The target is an antibiotic biosynthesis monooxygenase from Terriglobia; the stretch shown may be one domain of it. The site has a helical face (Lys17, Tyr21, Arg66, Asn67, Gln72, Asn76, Ala77, Asp80, Thr81), a strand running from Glu84 to Asp89, and the loop residues Lys11 and Met83. The strand mixes acids (Glu84, Glu85, Asp89) with arginines (Arg86, Arg88), so charge matters here. The binder is a nanobody, and its third loop, CDR3, lies along that strand. Both chains are numbered sequentially as shown. The structures and the binding outcomes below all come from computational prediction; no assay has measured them.

Target sequence: MIVLKVDMVVKPGTEEKCREYIHILQENSRQEPGCMLYIGHQSTEDSRKFMFYEQYRDHAALEAHRNAPYFQQYVNAGLDTIMEERSRDLYRAVE

Starting binder, the first parent sequence: QVQLVETGGGLVQAGGSLRLSCAASGNIFEFENLGWYRQAPGKQRELVAAIQSGGRLIYADSVQGRFTISRDNAKNAVYLQMNSLTPEDTAVYFCNAQAWEGGNRNRQKFYWGQGTQVTVSS

Co-folded model of the target and the binder:
């Protein structure tokens, strides 16, 4: 199992649009067989800061997510249009 | 500290061609995506074409077969060749680089040019 933490900072004034994209991405990602958890968050201190917490069965499941049609539509043609900064960090559970 | 400068926009008649250029300051060849977006008045900014770090090319359905994205590493530039233009292609075109910062490719900054106007008349 792999955890992906995605931190984002969006352009001022695009916070509502970001929440809309997050809702769509959550609905679609949660239907993927290999996506175990997918939750978007907005910072309580900076309205432009958002974070995804994502869990995948393995690396192949993460790759399938990145190749999904809605990923191109709502990330590359969606979130990326309002993005200033993004970071991605991978984790394993401590057993 | 990356700046992107677009050139090559202008007025063209339907059926015509334009070539957009995006010159980058500094090294941006560590990127996830590098490409072009456009925004028409009253519409959302939309993806036109991009080059992914692995070399995969992405095109919007509306431009597939008419537009060609390419890059020149020696000139630190990316190009958009636009053929068979129609009035629906009228928009401000923006260059975008989603550049990795740091050695482990887990942080990105998004760089945007100021845009270049493309106007296609009937």
């Amino acid at each position: 199992m792999i955890v992906l933490k995605v931190d984002m900072v969006v352009k001022p004034g695009t916070e509502e649009k970001c929440r809309e994209y997050i809702h769509i991405l959550q609905e679609n990602s949660r239907q993927e067989p290999g996506c175990m958890l997918y939750i978007g968050h907005q910072s309580t201190e900076d309205s432009r800061k958002f974070m995804f917490y994502e869990q995948y069965r393995d690396h192949a499941a993460l790759e399938a997510h990145r190749n999904a049609p809605y990923f191109q539509q709502y990330v590359n043609a969606g979130l990326d249009t309002i993005m200033e900064e993004r970071s991605r960090d991978l984790y394993r559970a401590v057993e | 500290q990356v700046q992107l400068v677009e050139t090559g926009g202008g007025l063209v008649q339907a059926g015509g061609s334009l070539r957009l250029s995006c010159a980058a300051s500094g090294n941006i060849f560590e990127f996830e995506n590098l490409g072009w977006y456009r925004q028409a008045p009253g519409k959302q900014r939309e993806l036109v074409a991009a080059i992914q770090s692995g070399g995969r090319l992405i095109y919007a359905d509306s431009v597939q077969g008419r537009f060609t994205i390419s890059r020149d590493n020696a000139k630190n530039a990316v190009y958009l060749q636009m053929n068979s233009l129609t009035p629906e292609d009228t928009a401000v075109y923006f260059c975008n680089a989603q550049a990795w910062e740091g050695g482990n490719r887990n942080r990105q900054k998004f760089y945007w040019g100021q845009g270049t106007q493309v106007t296609v008349s009937s």

Problem: True or false: N106P/F110Y would cost the binder some of its predicted binding to the target. In the parent sequence, CDR3 residue Asn106 pairs backbone to backbone with target Arg88, packs against it and hydrogen-bonds to Asp89. Phe110, also in CDR3, packs on Asp80, Met83, Glu84 and Arg86 and pairs with the backbone of Glu84.

Solution: True, and the predicted loss is large, so the parent sequence stays. The model cannot place either new residue reliably. Proline's ring constrains the backbone, which may disturb the pairing at 106, but the two substitutions cannot be separated here.

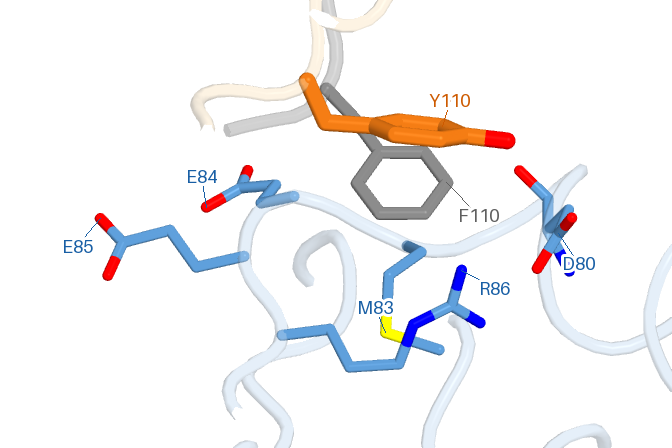
F110Y modelled on the parent's pose, with the old side chain gray, the new one orange and target residues Asp80, Met83, Glu84, Glu85 and Arg86 blue. These views use one predicted model apiece and draw its polar contacts as dashes; the discussion ignores those that don't recur across predictions.

Problem: How would you characterise the predicted impact of E101G on the bound state? Glu101 sits in CDR3 but makes no lasting contact with the target.

Solution: The bound state is essentially unaltered, and the parent sequence is kept. Gly101 makes no lasting contact either, while Phe110 now also packs on Glu85. A residue that touches nothing probably has little to lose.

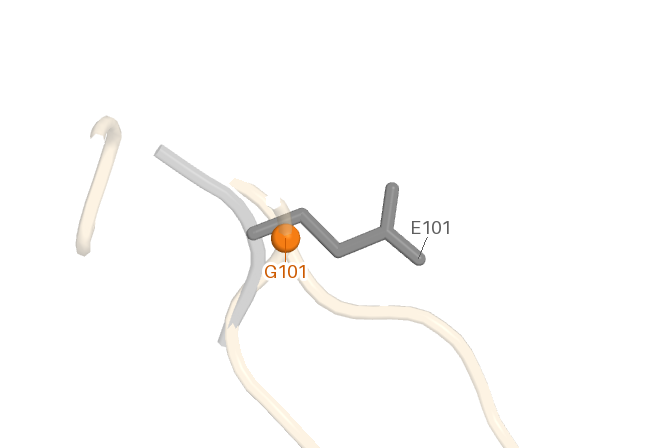
E101G, with no target residue close enough to be drawn.

Problem: If you can, please tell me: with the F110K mutant, is the binder expected to become less sticky toward the target? Phe110 has the packing and backbone pairing described above.

Solution: Yes, much less sticky, so the parent sequence stands. No dependable position emerges for Lys110. Its positive charge may be unwelcome near Arg86, even with acids close by.

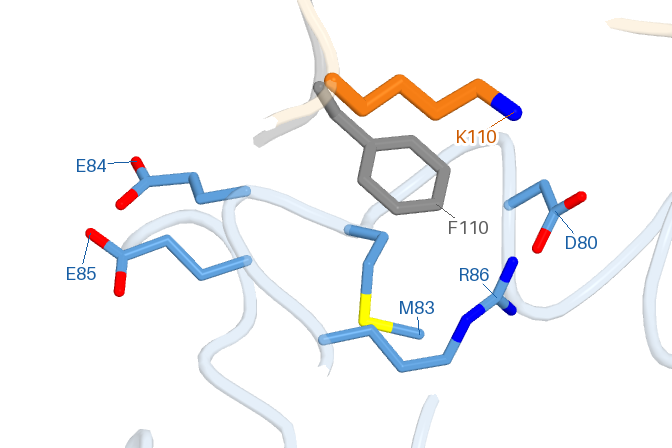
F110K modelled on the parent's pose, near target residues Asp80, Met83, Glu84, Glu85 and Arg86.

Problem: Predicted gain, loss or no change from Q98K/K109H? Both residues are in CDR3. Gln98 hydrogen-bonds to target Asp80 and Arg86; Lys109 only grazes Glu84 and Glu85.

Solution: Loss, and a large one; the parent sequence is retained. Neither new side chain settles convincingly. Lys98 may be repelled by Arg86, though the fault could lie with either substitution or both.

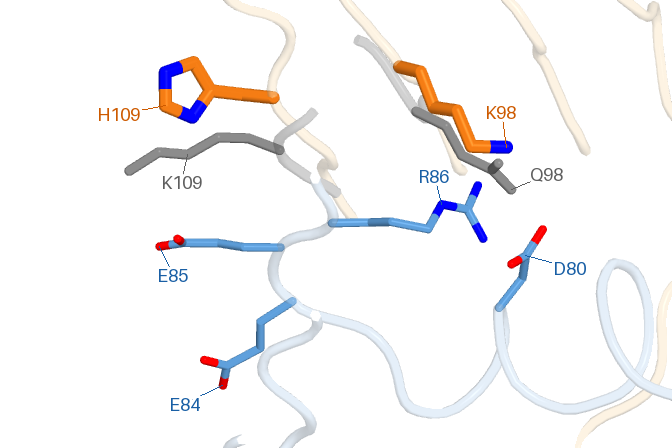
Q98K/K109H modelled on the parent's pose, near target residues Asp80, Glu84, Glu85 and Arg86.

Problem: Is the N106K/F110R mutant worth synthesizing if my goal is a binder predicted to hold the target more tightly? The substitutions replace Asn106, which holds Arg88 and Asp89, and Phe110, which packs around Met83 and pairs with Glu84.

Solution: No, it is predicted to bind far worse, and the parent sequence remains. The new residues have no trustworthy placement. Together they add two positive charges close to Arg86 and Arg88, a plausible source of repulsion, but their shares are unknown.

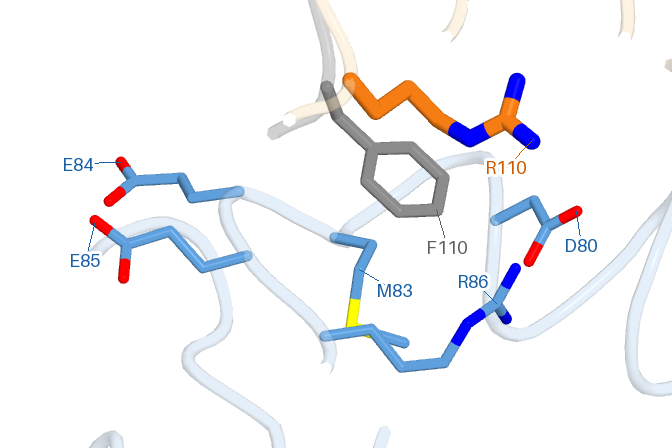
F110R modelled on the parent's pose, near target residues Asp80, Met83, Glu84, Glu85 and Arg86.

Problem: Does R107K reduce the binder's predicted affinity for the target? Arg107, in CDR3, packs on Ser87.

Solution: No, affinity seems steady, and the parent sequence is not replaced. Lys107 also packs on Ser87. The positive charge is conserved, which probably explains why so little changes.

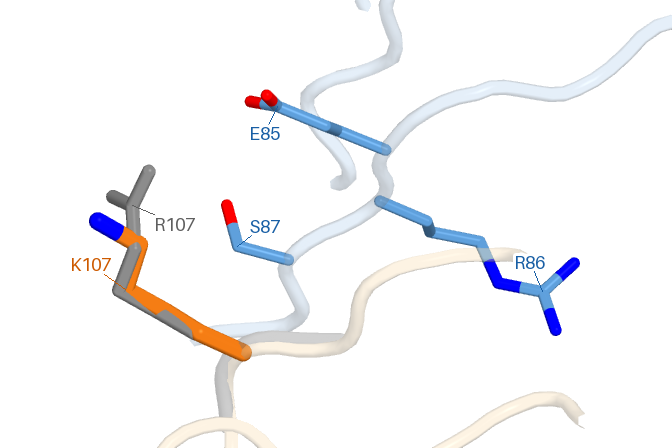
R107K beside target residues Glu85, Arg86 and Ser87.

Problem: True or false: I58A/R107Y would cost the binder some of its predicted binding. Ile58, in CDR2, lightly touches Gln72 and Asn76 on the helical face; Arg107 packs on Ser87.

Solution: True, binding is predicted to weaken, and the parent sequence carries on. Tyr107 gains a hydrogen bond to Glu85 and packs on Glu85 and Ser87, yet this does not rescue the mutant. Ala58 loses its light contacts, perhaps because it is smaller, but the blame cannot be divided.

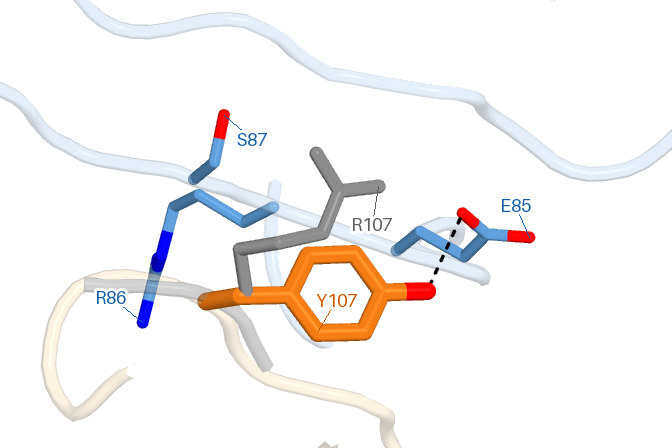
R107Y beside target residues Glu85, Arg86 and Ser87.

Problem: How would you characterise the predicted impact of R107D on the bound state? The substitution reverses the charge of the residue packed on Ser87.

Solution: The bound state is strongly destabilised, so the parent sequence holds. Asp107 has no clear resting place in the model. A negative charge near Glu85 is probably repelled.

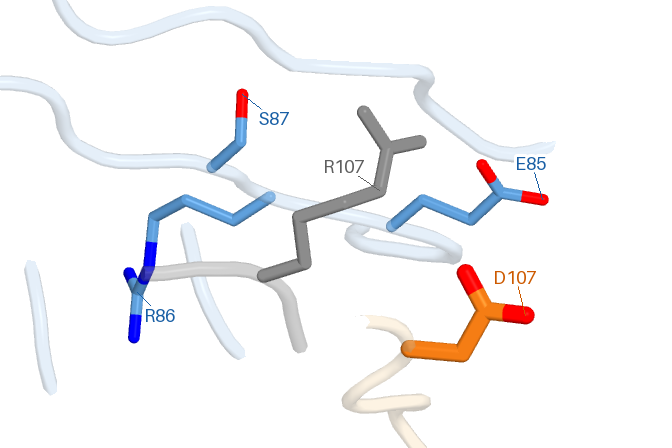
R107D modelled on the parent's pose, near target residues Glu85, Arg86 and Ser87.

Problem: If you can, please tell me: with N106P alone, is the binder expected to become less sticky toward the target? Asn106 pairs with the backbone of Arg88, packs on it and hydrogen-bonds to Asp89.

Solution: Yes, less sticky, and the parent sequence stays. The binder shifts: Pro106 packs on Leu90, Glu32 exchanges its salt bridge with Arg88 for one with Arg66, and Gln108 loses its hydrogen bonds to Arg86. Tyr37 now packs on Asp80 and Gln52 bonds to Asn76, apparently without making up the difference. Proline's constrained backbone likely suits this paired position poorly.

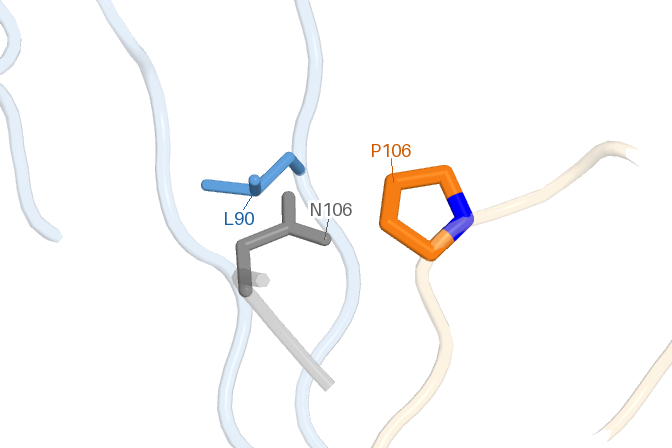
N106P, with the old binder laid onto the new pose, beside target residue Leu90.

Problem: Predicted gain, loss or no change from N106Y? The same asparagine is replaced, this time by a large aromatic residue.

Solution: No change to speak of; the parent sequence is kept. Tyr106 preserves the backbone pairing with Arg88 but gives up the packing there and the bond to Asp89. Elsewhere, Glu32 adds a salt bridge to Arg66, Gln52 bonds to Asn76 and Ile58 packs on Gln72. These gains may offset the loss.

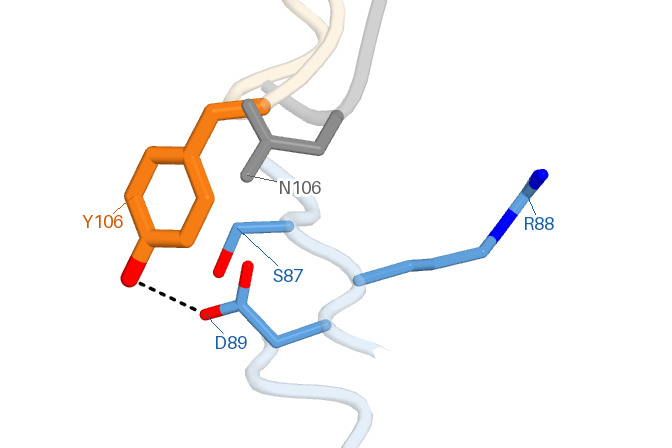
N106Y beside target residues Ser87, Arg88 and Asp89.

Problem: Is the Q108R mutant worth synthesizing if my goal is stronger predicted binding? Gln108, in CDR3, pairs with the backbone of Arg86, and also hydrogen-bonds to and packs on that residue.

Solution: No, it is predicted to bind far worse, so the parent sequence is unchanged. Arg108 cannot be placed with any certainty. It would set a positive charge against Arg86, so repulsion is a likely reason.

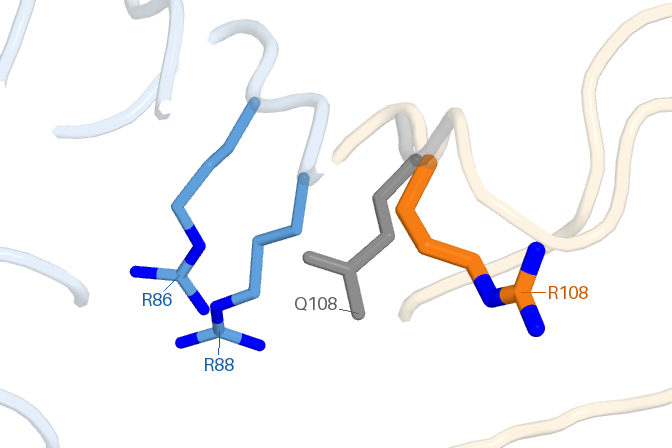
Q108R beside target residues Arg86 and Arg88.

Problem: Does E32D/F110H reduce the binder's predicted affinity for the target? Glu32, in CDR1, forms salt bridges with Arg86 and Arg88; Phe110 packs around Met83 and pairs with Glu84.

Solution: Yes, affinity seems to decrease, and the parent sequence survives. Neither new residue is placed reliably. Asp32 keeps the negative charge but is shorter, so it may reach the arginines less well; His110 could equally be responsible.

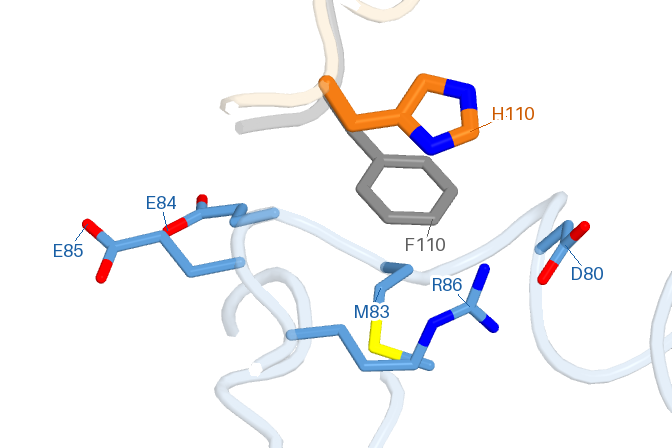
F110H modelled on the parent's pose, near target residues Asp80, Met83, Glu84, Glu85 and Arg86.

Problem: True or false: Y59F/Q108V would cost the binder some of its predicted binding. Tyr59, in CDR2, has no lasting target contact; Gln108 holds Arg86 through both backbone and side chain.

Solution: False; it is predicted to gain binding, and this mutant becomes the parent sequence. Val108 keeps the backbone pairing with Arg86 but drops the side-chain hydrogen bond, while Phe59 lightly touches Gln72. Contact counting does not explain the gain, and this mutant alone cannot separate the two substitutions.

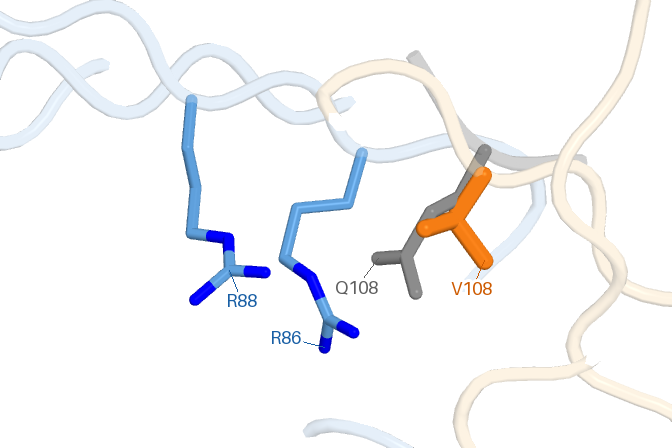
Q108V beside target residues Arg86 and Arg88.

Problem: How would you characterise the predicted impact of F110N on the bound state? In the new parent sequence, Phe110 still packs on Asp80, Met83, Glu84 and Arg86 and pairs with Glu84.

Solution: The bound state is stabilised, and this mutant becomes the parent sequence. Asn110 keeps the pairing with Glu84, packs on Met83 and Glu84, and its side chain hydrogen-bonds to the backbone of Asp80 and Met83. Gln98 now packs on Asp80 and Met83. A small, polar, uncharged side chain probably suits this spot.

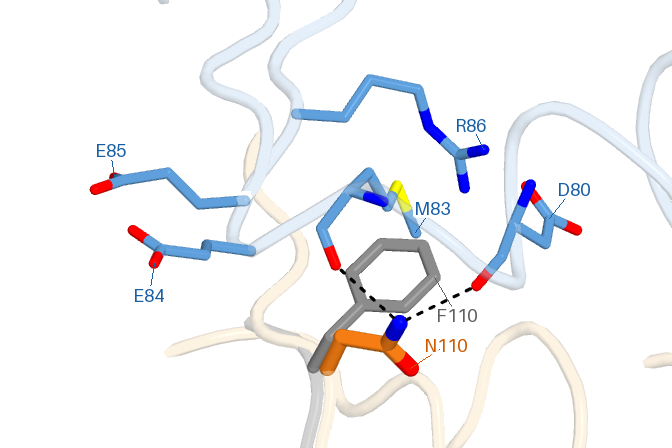
F110N beside target residues Asp80, Met83, Glu84, Glu85 and Arg86.

Problem: If you can, please tell me: with the N110R mutant, is the binder expected to become less sticky toward the target? Asn110 has the bonds just described.

Solution: Yes, far less sticky, so the parent sequence stays. Arg110 retains the pairing with Glu84 and a bond to the backbone of Asp80, and packs on Asp80 and Met83. Gln98 no longer packs on Asp80, and Asn106 loses its bond to Asp89. These losses look modest beside the predicted drop; the added positive charge may contribute.

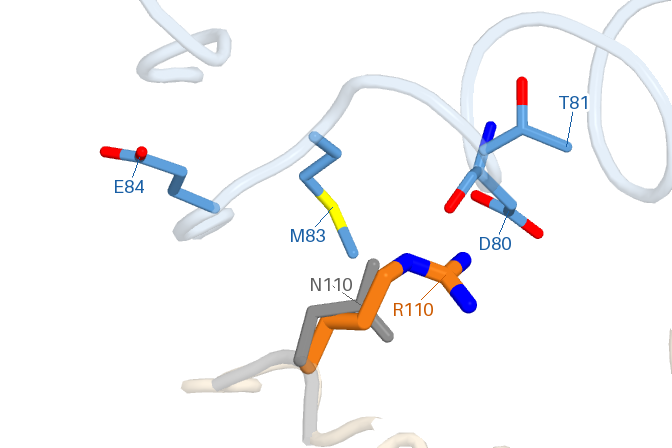
N110R beside target residues Asp80, Thr81, Met83 and Glu84.

Problem: Predicted gain, loss or no change from V108Q? This substitution restores the original glutamine in the current parent sequence, where Val108 pairs with the backbone of Arg86.

Solution: Loss; the parent sequence keeps its valine. Gln108 regains the side-chain hydrogen bond to Arg86 and packs on it, yet the prediction worsens. Burying a polar side chain may cost more than that bond returns. This mutant isolates position 108 and supports valine there.

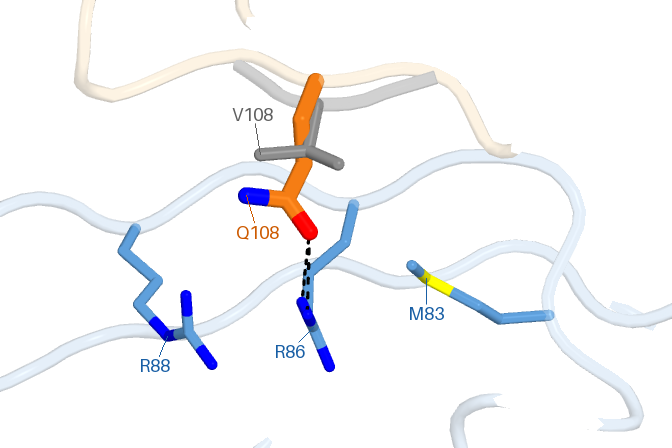
V108Q beside target residues Met83, Arg86 and Arg88.

Problem: Is the N33M mutant worth synthesizing if my goal is a better predicted binder? Asn33, in CDR1, makes only slight contact with Asn76 and Asp80.

Solution: Yes, it is likely worth it on this prediction, and the mutant becomes the parent sequence. Met33 touches the same two residues just as lightly. Val108 now packs on Arg86, while Gln98 loses its packing on Asp80 and Asn106 its packing on Arg88. The contacts do not account for the improvement.

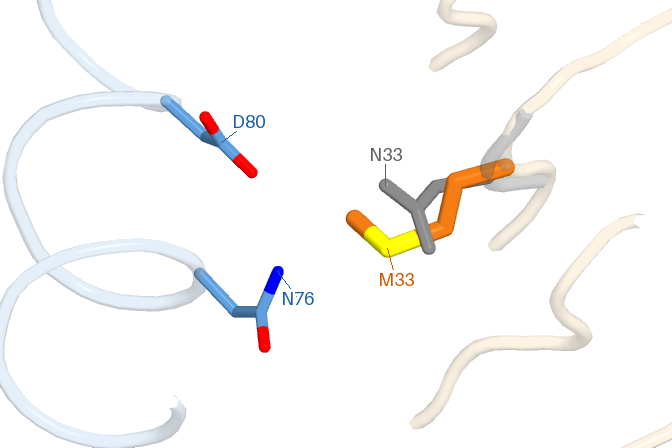
N33M beside target residues Asn76 and Asp80.

Problem: Does V108I reduce the binder's predicted affinity for the target? Val108 pairs with the backbone of Arg86 and packs on it.

Solution: No, affinity seems steady, so the parent sequence is retained. Ile108 makes the same contacts. Nearby, the backbone of Arg105 bonds to Arg88 and Asn106 packs on Arg88 but loses its bond to Asp89. Both side chains are nonpolar and similar in shape, which likely explains the tie.

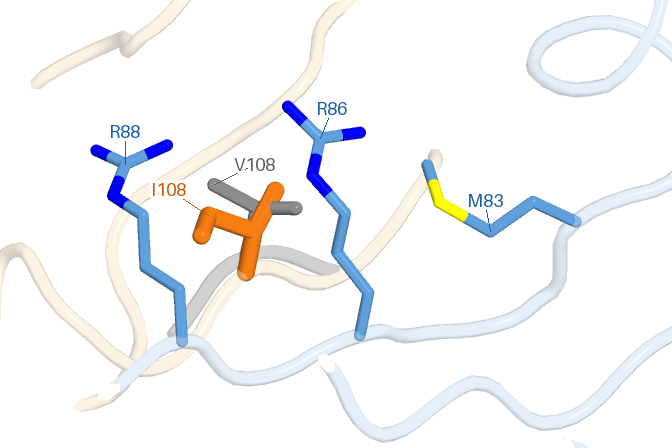
V108I beside target residues Met83, Arg86 and Arg88.

The overall best is therefore the N33M mutant, which carries N33M/Y59F/Q108V/F110N relative to the start. Its predicted improvement over the start is large, though its modelled interface is only moderately confident.

Final binder: QVQLVETGGGLVQAGGSLRLSCAASGNIFEFEMLGWYRQAPGKQRELVAAIQSGGRLIFADSVQGRFTISRDNAKNAVYLQMNSLTPEDTAVYFCNAQAWEGGNRNRVKNYWGQGTQVTVSS

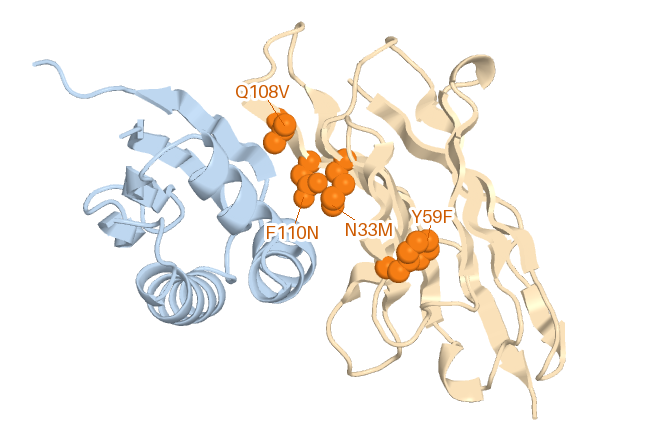
The whole final complex, with the target pale blue, the binder pale orange and the side chains that differ from the start shown as orange spheres.

What does this target want from a binder? The predictions favor a CDR3 that pairs with the strand through its backbone and carries carefully chosen side chains. Position 108, against Arg86, favors a nonpolar branched residue: valine and isoleucine come out alike, glutamine is worse and arginine, tried in the starting design, looks poor too. Position 110, by Met83 and Glu84, favors asparagine over phenylalanine, while lysine and arginine fare badly. Position 107 favors a positive charge near Glu85, where the final model shows a salt bridge; aspartate is to be avoided. Position 106 tolerates asparagine or tyrosine, but not proline. At 98, glutamine bonds to Asp80 and Arg86, and at 32, glutamate bridges Arg86 and Arg88; both look worth keeping, though their replacements were only tried in pairs. Methionine at 33 is favored for reasons the contacts leave open, and phenylalanine at 59 has not been tested alone. Tyr37, Leu47 and Trp112 support the helical face, but no substitution probes them. Above all, the predictions advise against adding positive charge beside Arg86 and Arg88, and against assuming that one more hydrogen bond means stronger predicted binding.